# Side-chain changes in a minibinder against ribosomal protein S15

A tyrosine one residue short of the C terminus marks the end of a largely helical site on 30S ribosomal protein S15 from Candidatus Collierbacteria. Along this site, leucines lie among arginines and other charged residues. The binder is an 81-residue minibinder whose three helices face this surface. All structures and binding outcomes described here are computed, and none comes from measurement.

Target sequence, possibly one domain of the protein: MKNEREIIRARTLTEEREKACAACNLLQQAQHEVRLQLKQAMIDQDAEKITSLRLQLKKNRRGYTGLRHLNKVLFRLRQYI

Starting binder: SNISEKDRQEIIALFDEIDEAMGKGESAQTLFKITKRIAKRISEKGLISQEQLIDYIKQARDALADNLPAADLNDKNLFND

Backbone model:
Amino acid sequence: MKNEREIIRARTLTEEREKACAACNLLQQAQHEVRLQLKQAMIDQDAEKITSLRLQLKKNRRGYTGLRHLNKVLFRLRQYI
Amino acid sequence: SNISEKDRQEIIALFDEIDEAMGKGESAQTLFKITKRIAKRISEKGLISQEQLIDYIKQARDALADNLPAADLNDKNLFND
């Protein structure tokens, strides 16, 4: 009754947040893959790969932050409709 | 007063469009364009004020700033396509 409506509303809001974070999830998965490659490059003592992968991690972090903030804007706009 | 179902579905379609664009890894420029379209449609239906519209567009620009071309960062171009 009241709890059922609240559960449905909460589930719907969670689904909207998950859709808005889809690109964030892809970036997070890509970040994990790069970290695994960096770990292997450090074992291999490959300085050129280490430098390149560290730069890629830095770029991915900036992209992730921007998309997370955009998703907040989109979430707020969704509430009006 | 309230938005019509037809108008609500049109705005939902724009949210579907940006969700798809984010999942495909589209450019910041593309994501910003779609976000502005969403905010403009919500404003056109009277759901947010002009001041709120400007503020949401600035928030979206700031979220994407590191990946947007210089023209998009200029306040004079906020409402350009």

Each variant is built on, and compared with, the best design so far, called the working design. Residues belong to the binder unless marked as the target's.

## 1. I42->M

With I42->M, the variant is expected to bind about as well as the starting design, which stays in place. In helix 2, isoleucine packs against target L77, Y80 and I81, whereas the more flexible methionine keeps L77 and Y80. Several neighbouring contacts lapse while Q52 gains a hydrogen bond to target Y80, so gains and losses may cancel.

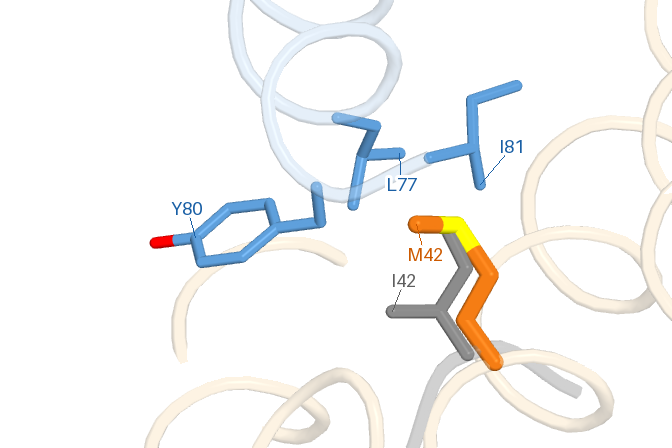
I42->M beside target L77, Y80 and I81, with the old side chain gray, the new one orange and target residues blue. In every panel, a dashed line is a polar contact in that particular model; a bond that most other predictions lack is treated as absent in the text.

## 2. I12->K and D19->H

The pair I12->K and D19->H is expected to make a stronger binder and becomes the working design. Both lie in helix 1. I12 only grazes target I81, but lysine forms a salt bridge with target E16. H19 gives up the aspartate's salt bridge to target R78, still packs on target K19 and adds E16. Both new residues plausibly suit this acidic spot, though their contributions cannot be separated here.

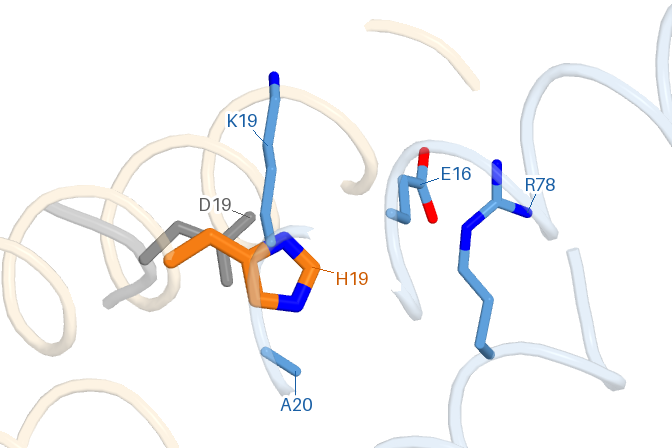
D19->H with target E16, K19, A20 and R78.

## 3. G23->L

G23->L yields what is expected to be a stronger binder, and is carried forward. Glycine makes no lasting contact from this part of helix 1, while leucine reaches target A22 and A23. Their small methyl side chains leave room for a larger partner, so the gain probably comes from covering unused nonpolar surface.

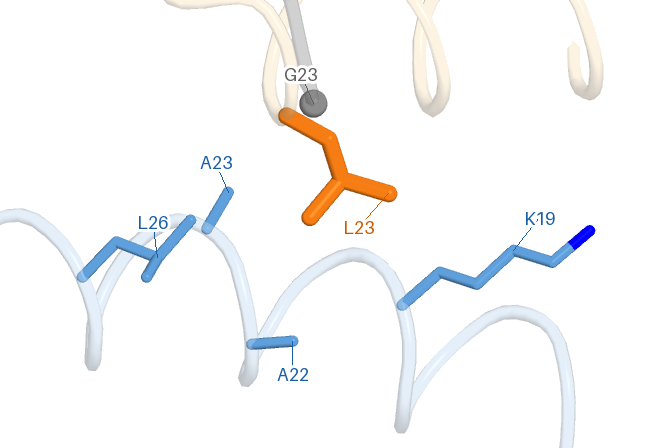
G23->L with target K19, A22, A23 and L26.

## 4. F15->L and I42->L

Combining F15->L with I42->L gives an expected weaker binder, and neither is kept. From helix 1, F15 spans target L74, L77, R78 and I81, of which leucine retains only R78. L42 touches target L77 and Y80 just as isoleucine does. The lost aromatic coverage is the likelier cause, although it is not tested alone.

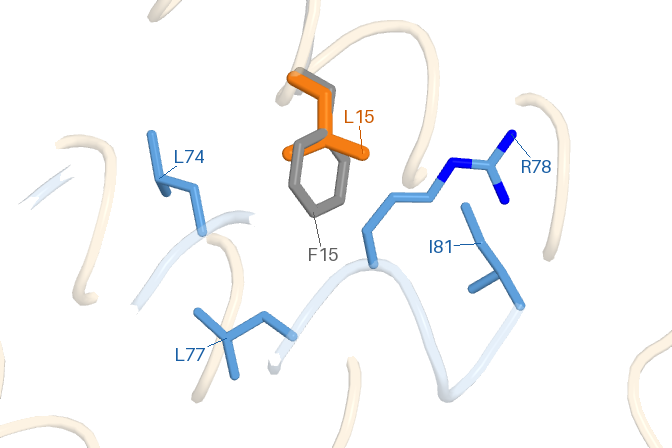
F15->L with target L74, L77, R78 and I81.

## 5. L47->V

Predicted binding is essentially unchanged by L47->V, so the working design stands. Either side chain packs on target Y80 from the loop after helix 2, suggesting that the shorter valine is enough for this contact.

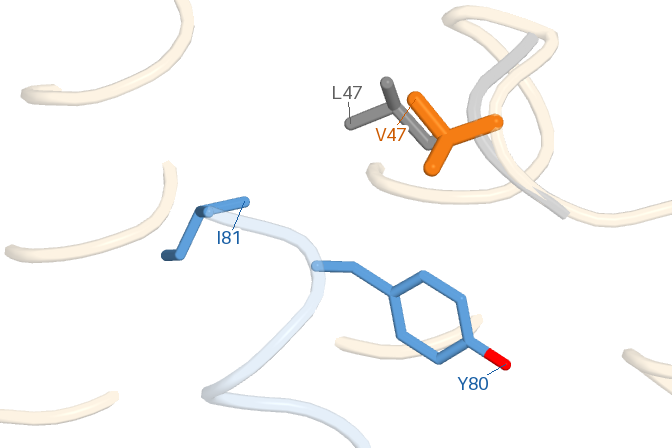
L47->V beside target Y80 and I81.

## 6. K12->L and N67->D

A weaker binder is expected from K12->L with N67->D, and the pair is dropped. K12, by now only brushing the target, gives way to a leucine that packs on target R78 and I81. In the loop after helix 3, a hydrogen bond from N67 to the backbone of target R62 is replaced by a salt bridge with that arginine. These contacts look reasonable, but R8 also comes close to target R9 and R78, and repulsion may outweigh them.

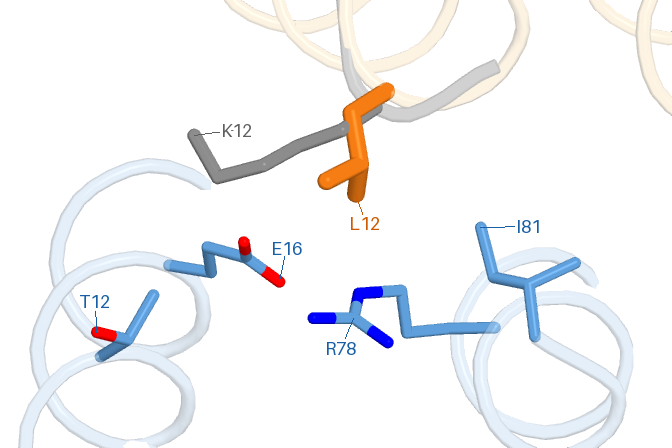
K12->L with target T12, E16, R78 and I81.

## 7. D55->S

D55->S is expected to leave binding much as it is, and is not adopted. Neither residue holds a contact with the target from this helix 3 position, which fits the indifference to losing a charge.

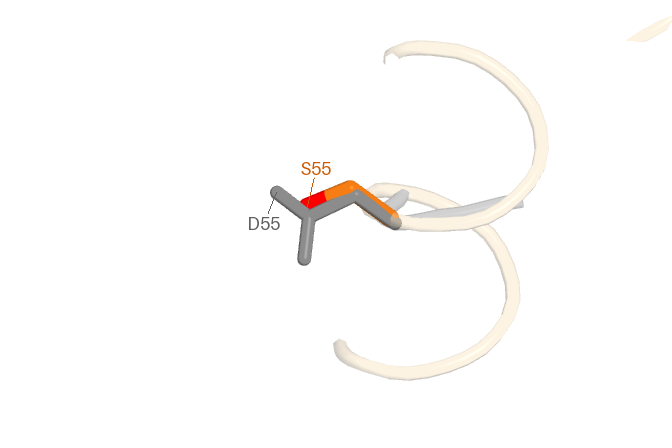
D55->S, with no target residue near enough to draw.

## 8. I11->V, S43->F, L47->V and Y56->W

The variant carrying I11->V, S43->F, L47->V and Y56->W is expected to be a stronger binder, and all four enter the working design. In helix 3, tryptophan preserves the tyrosine's packing on target L77 and Y80 and its hydrogen bond to Y80, while the broader ring adds target V73 and R76. V11 in helix 1 keeps target I81, V47 keeps target Y80, and position 43 in helix 2 stays out of contact. W56 is the most plausible source of the gain, but is not isolated.

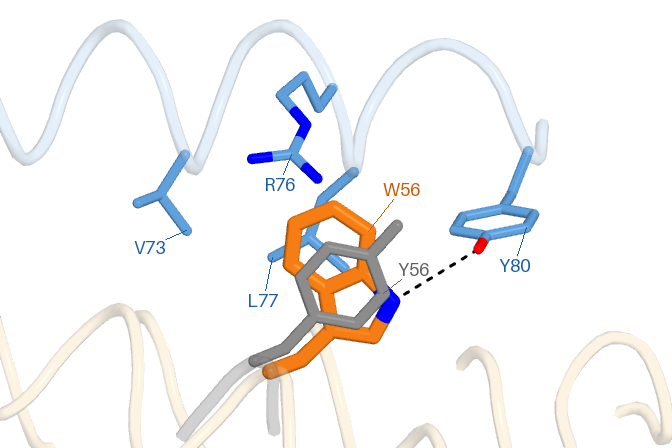
Y56->W with target V73, R76, L77 and Y80.

## 9. H19->D, F32->L, V47->A and W56->Y

Together, H19->D, F32->L, V47->A and W56->Y are expected to make a far weaker binder, and are discarded. D19 recovers the salt bridge to target R78 but loses the histidine's packing on target E16, K19 and A20. Y56 no longer reaches target V73 or R76. A47 still touches target Y80, and position 32 in helix 2 has no steady contact either way. The two reversions probably matter most, since both give up packing.

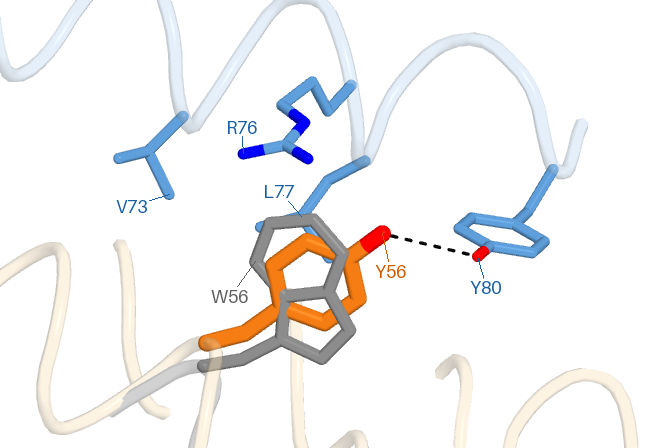
W56->Y with target V73, R76, L77 and Y80.

## 10. F15->R, T35->Y, I48->V and A63->T

With F15->R, T35->Y, I48->V and A63->T, a much weaker binder is expected, and the working design is retained. The variant cannot be placed reliably on the target, so only the old contacts are informative. F15 covers target L74, L77 and R78, where arginine would bring charge onto leucines and beside another arginine. T35 in helix 2 meets target L74, and A63 in helix 3 meets target H69 and L70, so larger residues may crowd both sites. Valine would shorten the loop contact between I48 and target Y80.

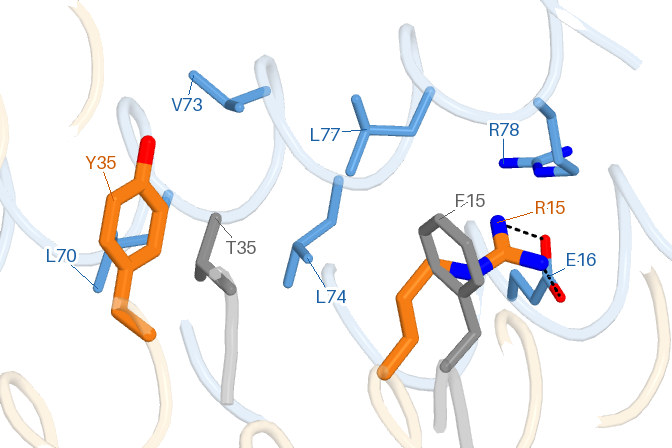
F15->R and T35->Y with target E16, L70, V73, L74, L77 and R78.

## 11. H19->K

H19->K alone is expected to produce a far weaker binder and is set aside. Histidine packs on target E16, K19 and A20, but lysine keeps only E16 and forms no salt bridge with it. K12 also comes near the like charge of target R78. A compact, mostly neutral ring appears to fit between the target's opposite charges better than a flexible cation does.

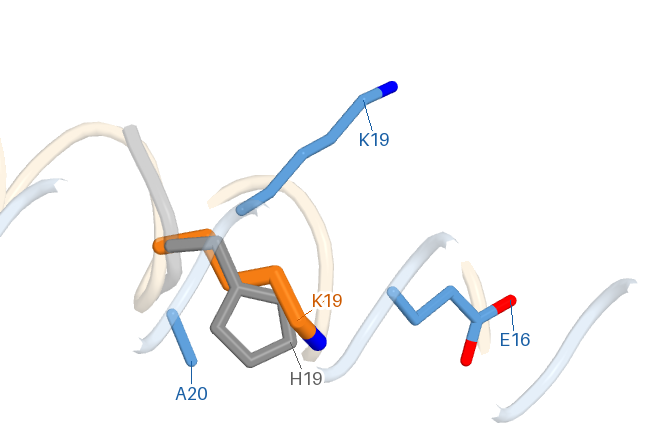
H19->K with target E16, K19 and A20.

## 12. I38->P, V47->A, L64->Q and D66->Y

The set I38->P, V47->A, L64->Q and D66->Y is expected to be a far weaker binder and goes no further. No dependable complex is predicted. I38 only skims target L74 and L77, but proline there could disrupt helix 2. Glutamine puts a polar group where L64 in helix 3 packs on target G66 and L70. The other changes affect loop contacts, V47 with target Y80 and D66, faintly, with target R62. The individual effects remain unresolved.

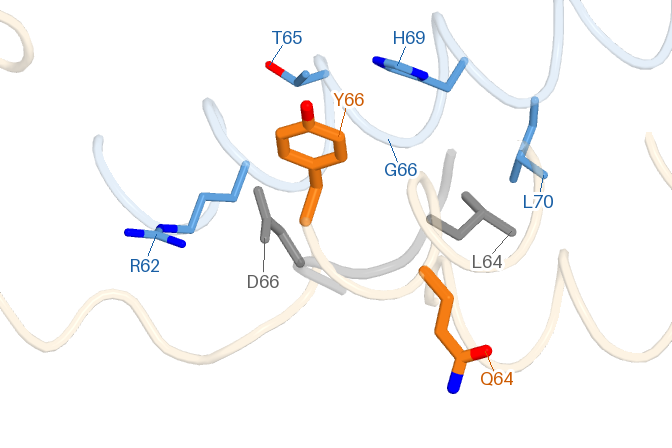
D66->Y and L64->Q with target R62, T65, G66, H69 and L70.

## 13. W56->I and L64->H

W56->I and L64->H leave a variant that is expected to be a much weaker binder, so the working design remains. I56 keeps target R76 and L77 but loses V73, along with both the packing and the hydrogen bond to Y80. H64 meets target G66 and L70 as leucine does, although it is more polar. The result is consistent with a preference for a large hydrogen-bonding ring at 56, but H64 may share the cost.

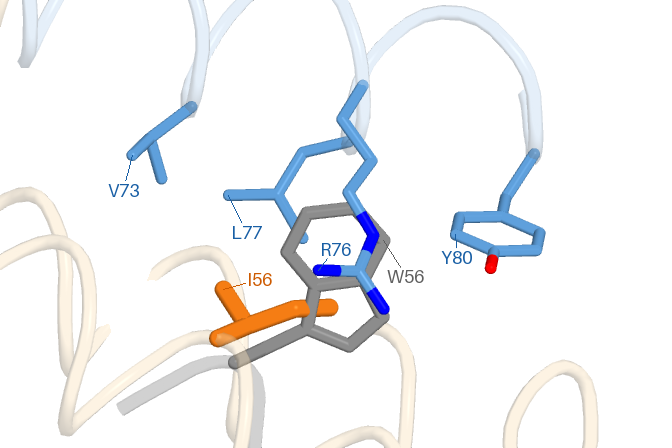
W56->I with target V73, R76, L77 and Y80.

## 14. K12->H, F15->D, T35->I and A63->L

For K12->H, F15->D, T35->I and A63->L, the expectation is a far weaker binder, and none is retained. The model finds no convincing binding arrangement. Aspartate would put a small charged group where F15 covers target L74 and L77. I35 and L63 add bulk against target L74 and L70 respectively, and H12 replaces a lysine resting on target T12. Positions 15, 35 and 63 also change together in variant 10, so their effects stay entangled.

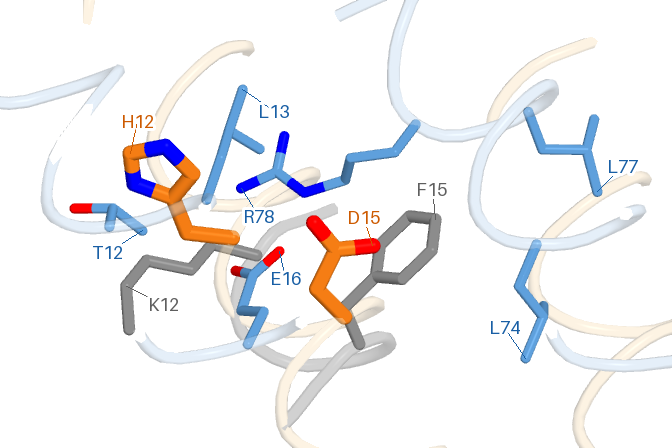
F15->D and K12->H, laid onto the earlier design's pose, with target T12, L13, E16, L74, L77 and R78.

## 15. R8->I

R8->I is expected to be neither a stronger nor a weaker binder, and is not taken up. Isoleucine preserves this helix 1 residue's packing on target I81 and removes a positive charge near target R5. That relief may be small, or offset by F15 losing target L77 and I3 losing target I81.

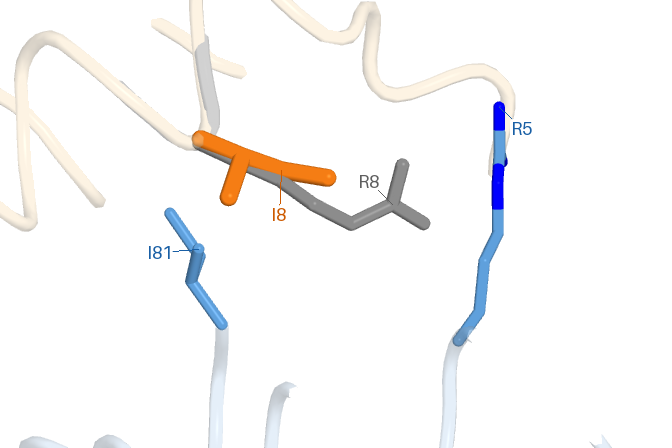
R8->I with target R5 and I81.

## 16. A71->S

The A71->S variant should bind about as well as the working design, which is kept. This loop position makes no sustained target contact, so the added hydroxyl has no evident partner there.

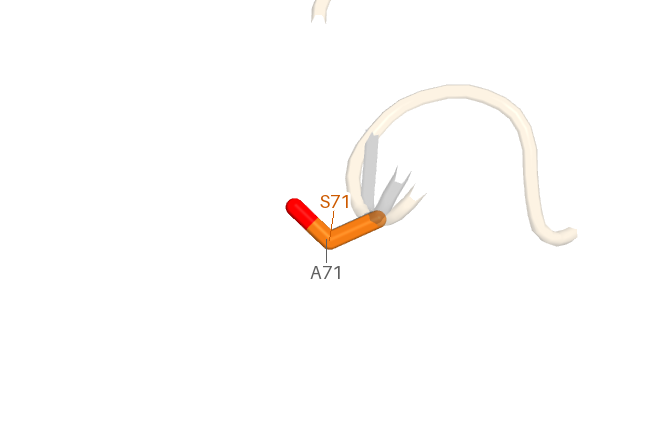
A71->S, with no target residue within drawing range.

## 17. E5->D

Expected binding stays level after E5->D, and the working design is unaltered. In helix 1, aspartate forms a salt bridge with target R5, where glutamate has no steady contact. An ion pair at the rim competes with water, which may explain why it adds so little.

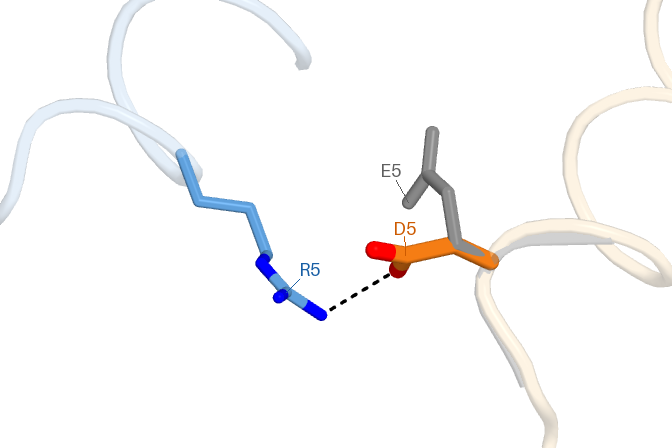
E5->D with target R5.

## 18. E5->F, K12->P, H19->M and I42->Y

E5->F, K12->P, H19->M and I42->Y together give an expected far weaker binder and are not kept. F5 merely brushes target R5. P12 trades the lysine's contact with target T12 for a faint one with E16, and may distort helix 1. M19 retains the histidine's partners, target E16, K19 and A20. Y42 keeps target L77 and Y80 and adds a hydrogen bond to the L77 backbone, while W56 loses its bond to Y80. The proline and that lost bond are plausible causes, though neither is isolated.

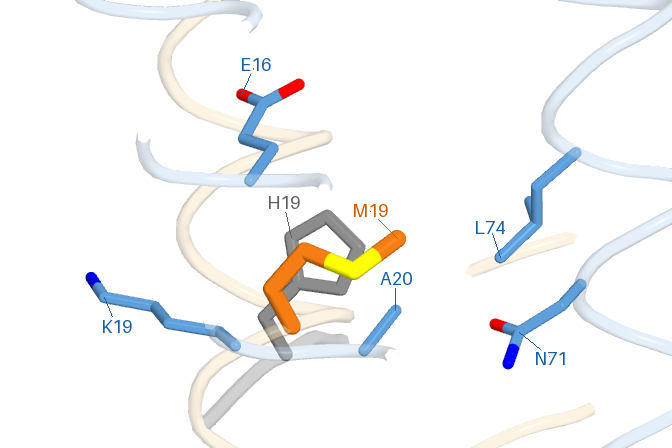
H19->M with target E16, K19, A20, N71 and L74.

## The resulting design

Variant 8 is the best overall. It carries I11->V, I12->K, D19->H, G23->L, S43->F, L47->V and Y56->W, has a confidently modelled interface, and is expected to be a far stronger binder than the starting design.

Final binder: SNISEKDRQEVKALFDEIHEAMLKGESAQTLFKITKRIAKRIFEKGVISQEQLIDWIKQARDALADNLPAADLNDKNLFND

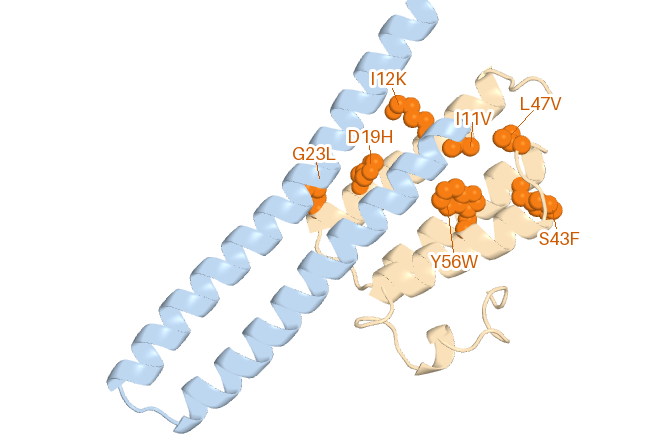
The whole final complex, with the target pale blue, the binder pale orange and side chains that differ from the start as orange spheres.

## What the target wants from a binder

The predictions favor broad nonpolar coverage of the target's C-terminal helix. F15 supplies an aromatic face to target L74, L77 and R78, and W56 covers target V73, R76, L77 and Y80 while hydrogen bonding to Y80. Aliphatic residues at 42, 47 and 48 surround that tyrosine, with methionine tolerated at 42 and either leucine or valine at 47. M22, L31, A63 and L64 pack around target L70, and I18 and T35 meet target L74.

On the target's N-terminal helix, the predictions favor histidine at 19 against E16, K19 and A20, and leucine at 23 over A22 and A23. Lysine at 19 is clearly disfavored. On the less certain evidence of combined changes, it is also best to avoid smaller or charged residues at 15, smaller ones at 56, added bulk at 35 and 63, polar residues at 64 and prolines within helices. The changes tried at peripheral positions 5, 8, 55 and 71, when made singly, barely move predicted binding, even where they add a salt bridge.